# Shaping a nanobody against a sigma-70 region 4 protein

A phenylalanine stands at the end of a charge-rich loop, beside helices that mix hydrophobic and basic side chains. This site belongs to an RNA polymerase sigma-70 region 4 domain-containing protein from unclassified Lachnospiraceae, and the binder is a 120-residue nanobody. All structures and binding outcomes here are computer predictions, not measurements.

Target sequence: MRKKKEKEVEGFVKWELELFRNECNFTPDESMFFDLRNEGDGMSFEEIAGKMGYCMTKINKLSESVTEKIIKVLPLKEAFFKKYRDKYGE

Starting nanobody: EVQLVESGGGLVQPGGSLRLSCTTSTSISSFNIMGWYRQAPGKQRELVASILSDGSTLYADSMKGRFTISRDNARNTVFLEMNNLTTEDTAVYYCNAMVLVDVLPYIRYWGQGTQVTVSS

Co-folded model of the target and the binder:
Amino acid sequence: MRKKKEKEVEGFVKWELELFRNECNFTPDESMFFDLRNEGDGMSFEEIAGKMGYCMTKINKLSESVTEKIIKVLPLKEAFFKKYRDKYGE
Amino acid sequence: EVQLVESGGGLVQPGGSLRLSCTTSTSISSFNIMGWYRQAPGKQRELVASILSDGSTLYADSMKGRFTISRDNARNTVFLEMNNLTTEDTAVYYCNAMVLVDVLPYIRYWGQGTQVTVSS
């Protein structure tokens, strides 16, 4: 039998990203930060700061706000997995 | 290294109660979300209850009203109080903790699980 993993480092897949875009009520700045962070290979905070024209203090605040919104939605996604997979999946 | 250790599982009759405990090797305030999952034989692992760092809680619909998640930060312990148990609650119960690292990636930690068996 395969040993159960005790630690997992995970990324979100495409339908989960779409779920967050639609359920987290991001502001326009938060939505842009989220997209730049999570699409393709993802941009570093320094690269995002440059692209959006903000200082690092503002980028860190955006990250904190986005994180708080994701945390409130993530347990709902897992509690209602099939519903959300059907709604945002292909 | 982060470790989660569950305890409190066992055999109980239908209608009975159990309290599960999950003790962490680090401060539980360092996690964004802690919670309990369960996996019955032949089924996928499913969320039972979550508690967020701000103390707010969420329950899967089938557990609402019967199960209570709580925490004791001083003892680095998260609890699951289970009441009015039925045979459908028989499963291995897993403690889980999550940290979002700069939005992504996120890290999950799992305990080894504690067996809960509801049988007459």
């Amino acid at each position: 039998m395969r040993k159960k993993k005790e630690k997992e480092v995970e990324g979100f897949v495409k339908w989960e990203l779409e779920l967050f875009r639609n359920e987290c009520n991001f502001t326009p700045d938060e939505s842009m930060f989220f997209d730049l962070r999570n699409e393709g290979d993802g941009m570093s905070f320094e690269e995002i700061a440059g692209k959006m024209g903000y200082c690092m203090t503002k980028i860190n605040k955006l990250s904190e706000s986005v994180t708080e919104k994701i945390i409130k939605v993530l347990p709902l996604k897992e509690a209602f997995f099939k519903k959300y997979r059907d709604k945002y999946g292909e | 290294e982060v470790q989660l250790v569950e305890s409190g599982g066992g055999l109980v009759q239908p209608g009975g109660s159990l309290r599960l405990s999950c003790t962490t090797s680090t401060s539980i305030s360092s996690f964004n979300i802690m919670g309990w999952y369960r996996q019955a034989p032949g089924k996928q692992r499913e969320l039972v209850a979550s508690i967020l760092s701000d103390g707010s809680t969420l329950y899967a619909d089938s557990m609402k009203g019967r199960f209570t998640i709580s925490r004791d930060n001083a003892r680095n312990t998260v609890f699951l109080e289970m009441n009015n148990l039925t045979t459908e609650d028989t499963a291995v119960y897993y403690c889980n903790a999550m940290v979002l690292v700069d939005v992504l990636p996120y890290i999950r930690y799992w305990g080894q699980g504690t067996q809960v068996t509801v049988s007459s």

Numbering is sequential along each chain, without an antibody scheme. The phenylalanine is target F12. The nanobody's third binding loop, CDR3, runs along target K7 to F12 and reaches the helices, while CDR1 and CDR2 lie near target I71 to L76. All mutations are in the nanobody.

## 1. I33F

I33 in CDR1 rests against target I71, L74 and P75. With phenylalanine here, the variant ranks lower than the starting design and cannot be placed reliably. The ring may be too bulky for this patch.

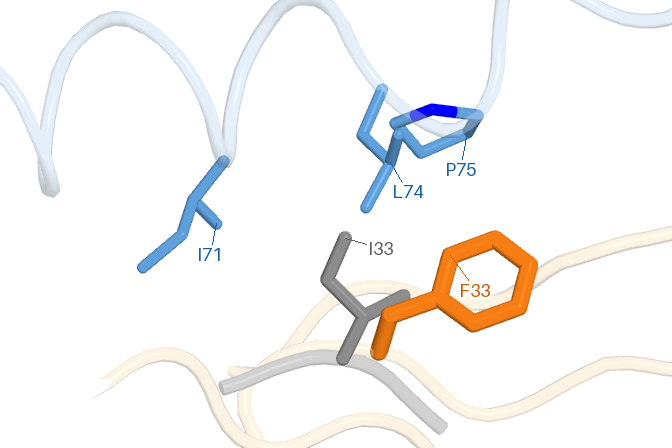
I33F beside target I71, L74 and P75, with the old side chain gray, the new one orange and target residues blue. Here and below, any dashes link polar atoms that lie close in one sampled model; the text goes by what most predictions agree on, which may be fewer bonds.

## 2. L104Y

L104 in CDR3 touches target F12 and N38. Tyrosine leaves predicted affinity about level and is not adopted. It keeps target N38 and trades F12 for G11, apparently an even exchange.

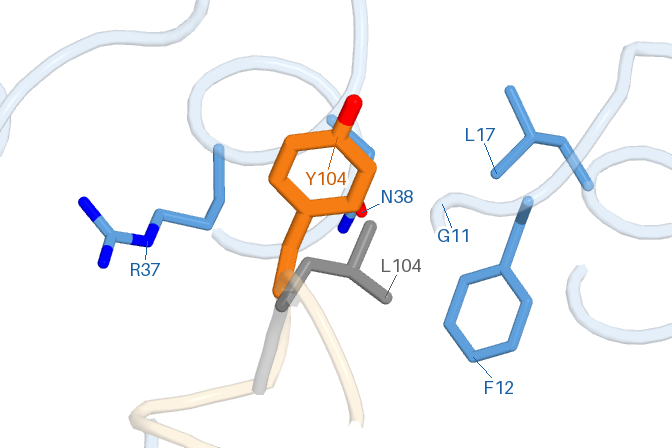
L104Y with target G11, F12, R37 and N38.

## 3. D54A and Y109R

D54 in CDR2 grazes target K72, and Y109 in CDR3 lies against target K7. The pair underperforms in silico, with no dependable pose. Both mutations make the binder more positive near a lysine, so either could be unfavorable.

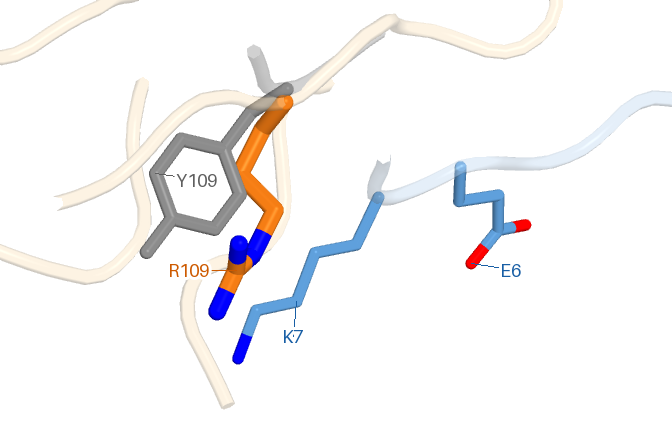
Y109R, overlaid on the earlier design's pose, near target E6 and K7.

## 4. Y106T

Y106 in CDR3 covers target E10 and F12, and hydrogen bonds to E10 through both backbone and side chain. With threonine, the modelled interaction gets weaker. The pose is uncertain, but a short side chain probably cannot replace the ring's packing.

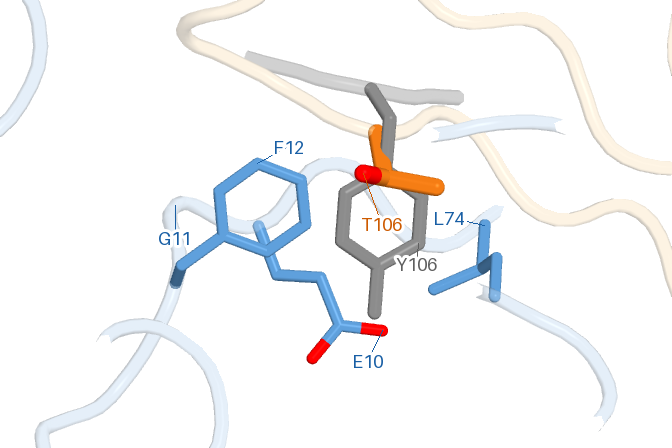
Y106T with target E10, G11, F12 and L74.

## 5. L58K and Y106Q

L58 in CDR2 contacts target P75 and L76, while Y106 sits on target E10 and F12. This variant comes out behind in the prediction and lacks a reliable pose. Both mutations put polar groups at packing positions, and their effects cannot be separated.

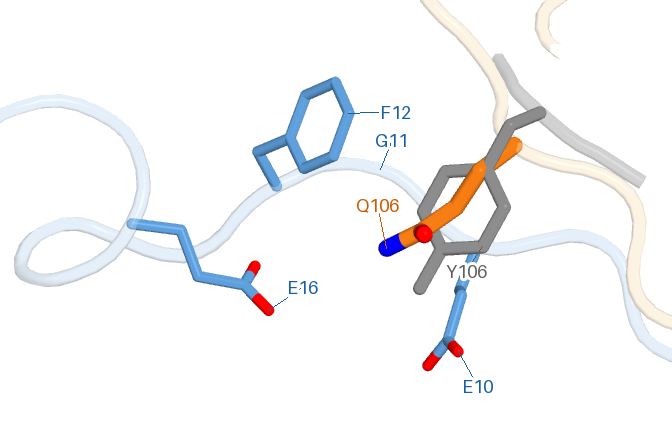
Y106Q near target E10, G11, F12 and E16.

## 6. L58I and L104V

Leucines give way to beta-branched residues at position 58, against target P75 and L76, and position 104, against target F12 and N38. Predicted affinity rises, and this becomes the best design so far. I58 keeps the same partners, while V104 leans on target R37 and gains a backbone hydrogen bond to it. That bond may help, but neither mutation is tested alone.

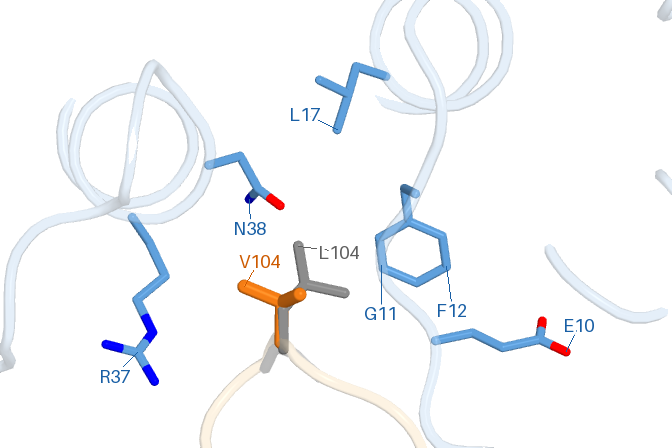
L104V among target F12, L17, R37 and N38.

## 7. R108F and Y109A

R108 in CDR3 pairs its backbone with target E8 and forms a salt bridge with target E78; Y109 touches target K7. The variant ranks far lower than the best design so far. No trustworthy pose emerges, though either change might unsettle CDR3 along the target loop.

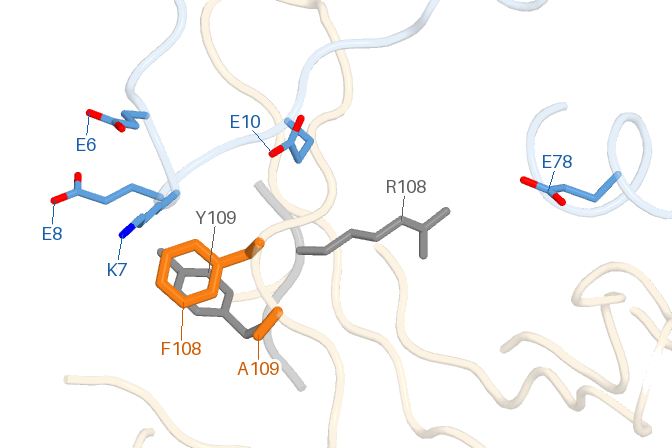
R108F and Y109A with target K7, E8, E10 and E78.

## 8. Y106F

This mutation removes the hydroxyl from Y106, which bonds to target E10 and covers E10 and F12. The ranking is essentially unchanged, and tyrosine stays. F106 loses the side-chain hydrogen bond but keeps the packing and backbone pairing, suggesting that the hydroxyl contributes little.

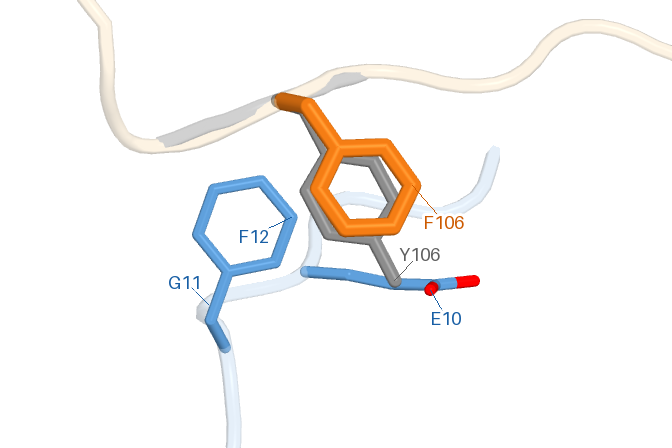
Y106F beside target E10, G11 and F12.

## 9. S50Y and L52F

In CDR2, S50 brushes target P75 and L52 meets target I71 and K72. With aromatics at both positions, predicted affinity falls sharply. The binder has no well-defined placement, perhaps because one or both rings crowd the helix.

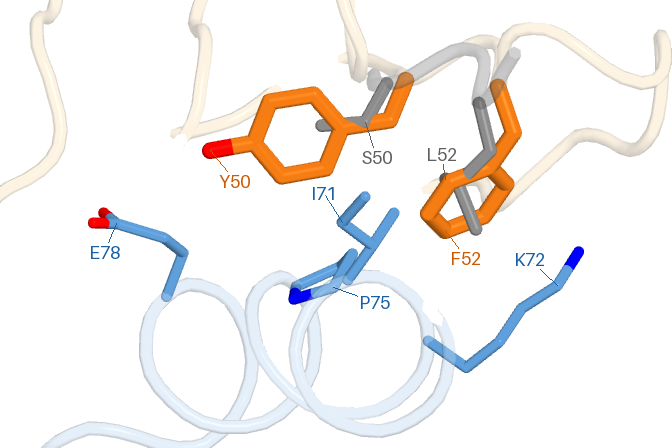
S50Y and L52F near target I71, K72 and P75.

## 10. Y106H

Histidine replaces the tyrosine lying on target E10 and F12. The variant ranks lower. H106 retains that packing and the backbone pairing, but V104 loses its bond to target R37 and P105 leaves target V9. A smaller, more polar ring may support the neighboring CDR3 residues less well.

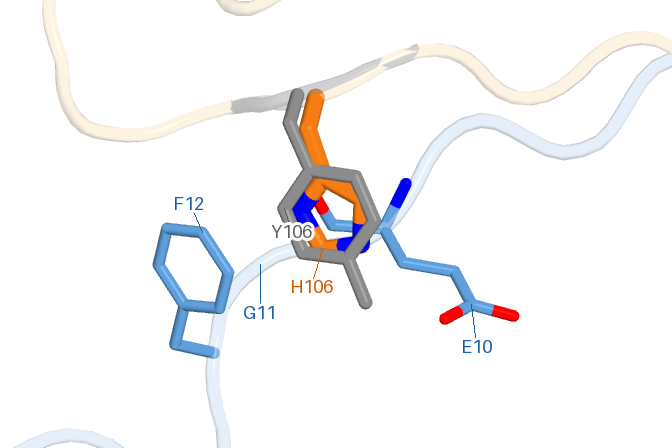
Y106H with target E10, G11 and F12.

## 11. R108Q

R108 bonds to the backbone of target E8 and bridges to target E78. Neutral glutamine outperforms it in silico and is carried forward with L58I and L104V. The backbone bond survives, while the salt bridge goes, as do the contacts of binder Y37 and L47 with target E78. L47 now meets target P75, I58 reaches target K72, and V104 touches target F12. This resettling may outweigh the lost charge pair.

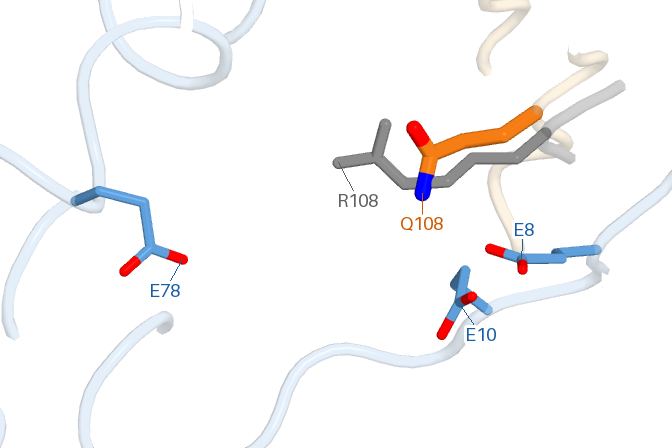
R108Q near target E8, E10 and E78.

## 12. N32Y and Y106D

N32 in CDR1 touches target I71, and Y106 now contacts target E10, F12 and L74. The modelled interaction gets much weaker, leaving no credible pose. Aspartate removes the ring and plausibly repels target E10, although N32Y may also contribute.

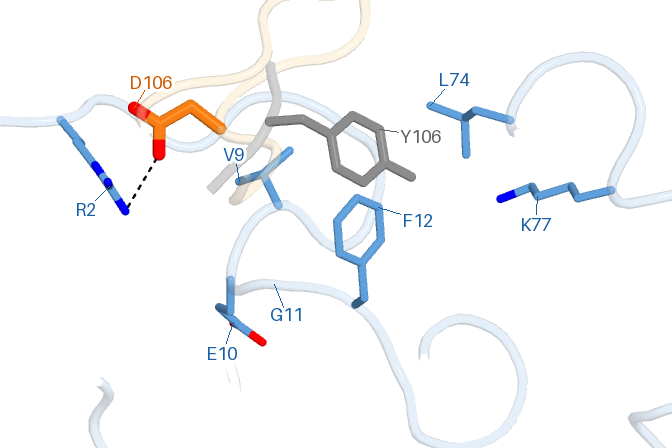
Y106D among target E10, F12, L74 and K77.

## 13. V104Q and Y106E

V104 touches target F12 and bonds to target R37, while Y106 pairs with the backbone of target E10 and covers F12 and L74. The variant comes out far behind in the prediction. Both new residues only skim the target, and the backbone bonds from Q108 to target E8 and W110 to target E6 disappear. The strand seems to peel away, possibly because glutamate is repelled by the target loop's acidic residues.

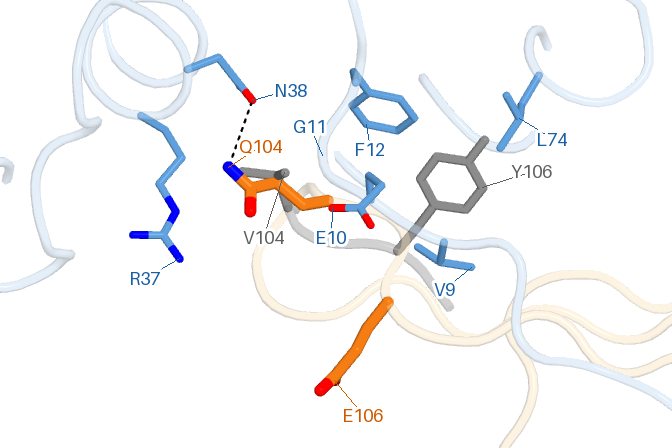
V104Q and Y106E with target V9, E10, F12, R37 and N38.

## 14. P105G

P105 in CDR3 rests on target V9. With glycine, predicted affinity rises greatly, and the mutation joins the best design so far. G105 itself makes only glancing contact, but L100 gains target F12 and L74, and V101 picks up target V9. Some contacts go, including N32 with target I71 and L100 with target I70. Proline restricts the backbone, so glycine probably lets CDR3 seat its other residues better.

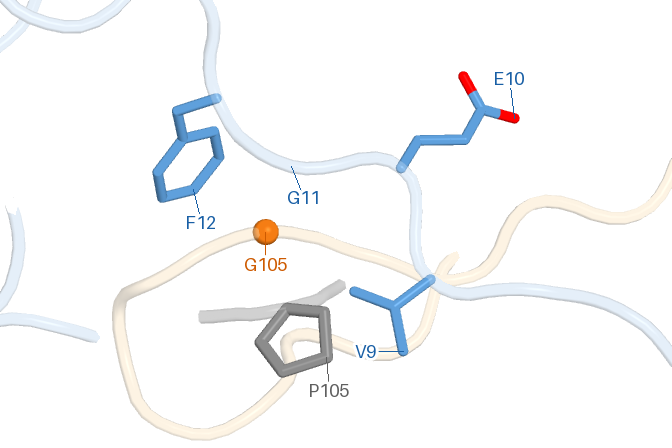
P105G alongside target V9, E10, G11 and F12.

## 15. G105Y

Tyrosine replaces the glycine that skims target V9 to F12. This variant underperforms in silico. Y105 contacts target V9, as proline did, while V101 loses that partner and L100 loses target L74. The partial reversal suggests that flexibility or space matters more here than direct contact.

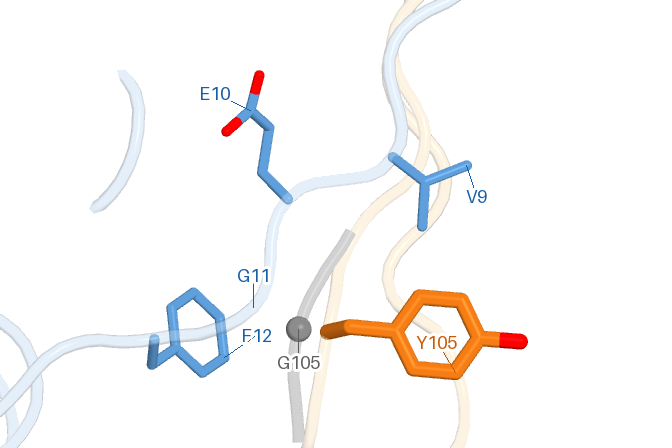
G105Y alongside target V9, E10, G11 and F12.

## 16. S56V and Y106G

S56 in CDR2 scarcely reaches target K72; Y106 covers target E10, F12 and L74 and hydrogen bonds to target E10 and K77. The pair ranks lower. V56 finds no steady partner, and G106 keeps only the backbone bond to target E10. Loss of the ring is the likelier cause, though it is not isolated here.

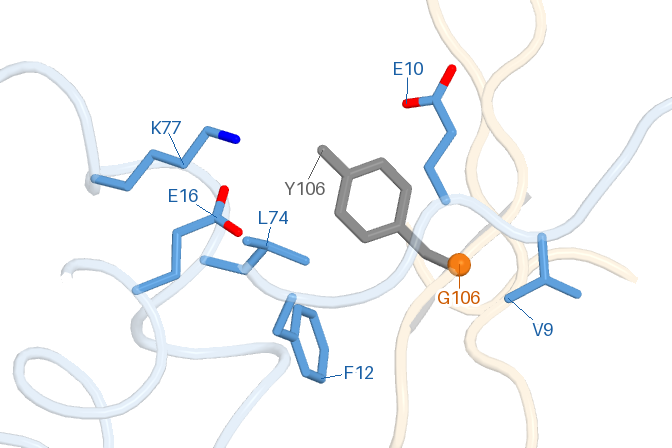
Y106G with target E10, F12, L74 and K77.

## 17. I33P and M98N

I33 lies on target I71, L74 and P75, and M98 in CDR3 also meets target L74. Predicted affinity falls. N98 still touches target L74, but P33 and L100 do not, and I58 leaves target P75 and L76. Together the mutations appear to thin the hydrophobic cover on this surface.

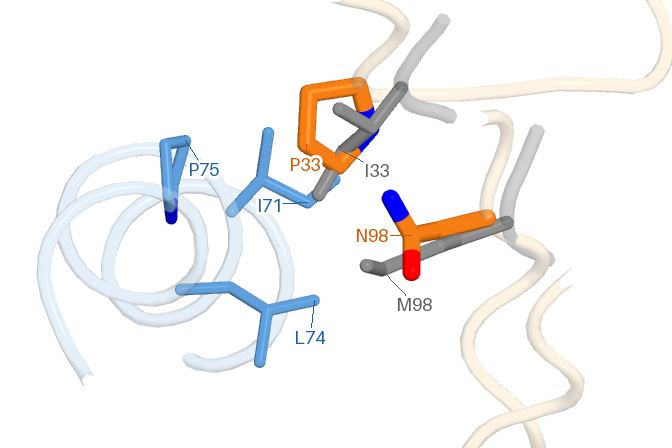
I33P and M98N beside target I71, L74 and P75.

## 18. Y106P

Y106 pairs its backbone with target E10 and lays its ring over target E10, F12 and L74. Proline comes out behind in the prediction. It still touches target F12 and L74 but loses the pairing with E10, probably because it has no amide hydrogen to donate.

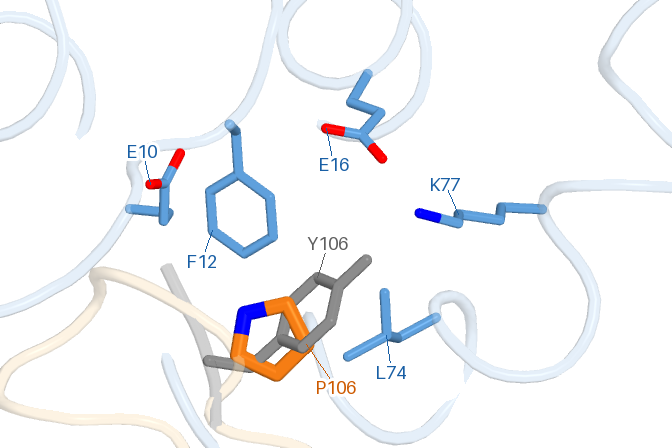
Y106P near target E10, F12, L74 and K77.

## 19. S56Y

S56 makes only marginal contact with target K72. With tyrosine, the modelled interaction holds about steady, so serine stays. Y56 rests against target K72 while L100 loses target L74, changes that may cancel.

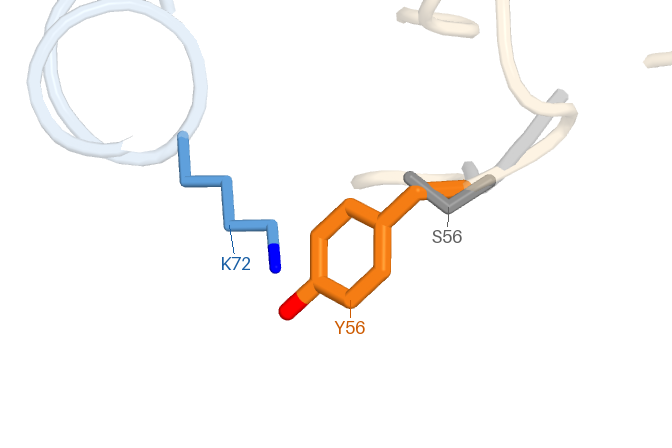
S56Y beside target K72.

## What this target wants from a binder

The best design overall carries L58I, L104V, P105G and R108Q. It ranks far higher than the start, and its interface is predicted with confidence.

Final nanobody: EVQLVESGGGLVQPGGSLRLSCTTSTSISSFNIMGWYRQAPGKQRELVASILSDGSTIYADSMKGRFTISRDNARNTVFLEMNNLTTEDTAVYYCNAMVLVDVVGYIQYWGQGTQVTVSS

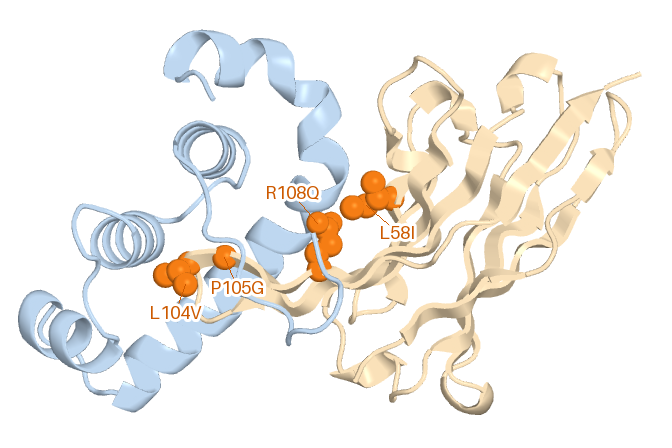
The final complex, with the target pale blue, the binder pale orange and side chains that differ from the start as orange spheres.

The predictions favor a CDR3 that follows the target loop through backbone hydrogen bonds: V104 to target F12, Y106 to target E10, and Q108 to target K7. Position 106 does best with tyrosine or phenylalanine, position 105 with glycine, and position 108 with glutamine in preference to arginine.

On the helices, the favored design uses aliphatic side chains. Binder I33, L52, I58, M98 and L100 cover the patch around target I71, L74 and P75, while V103 sits among target F33, F34 and V66. Binder D54 adds a salt bridge to target K72. The support for V103 is structural only, and I58 and V104 are supported as a pair.

The predictions disfavor small, polar or proline residues at 106, proline or tyrosine at 105, and phenylalanine at 33. Paired mutations also argue, less directly, against acids at 106, aromatics at both 50 and 52, and replacing Y109.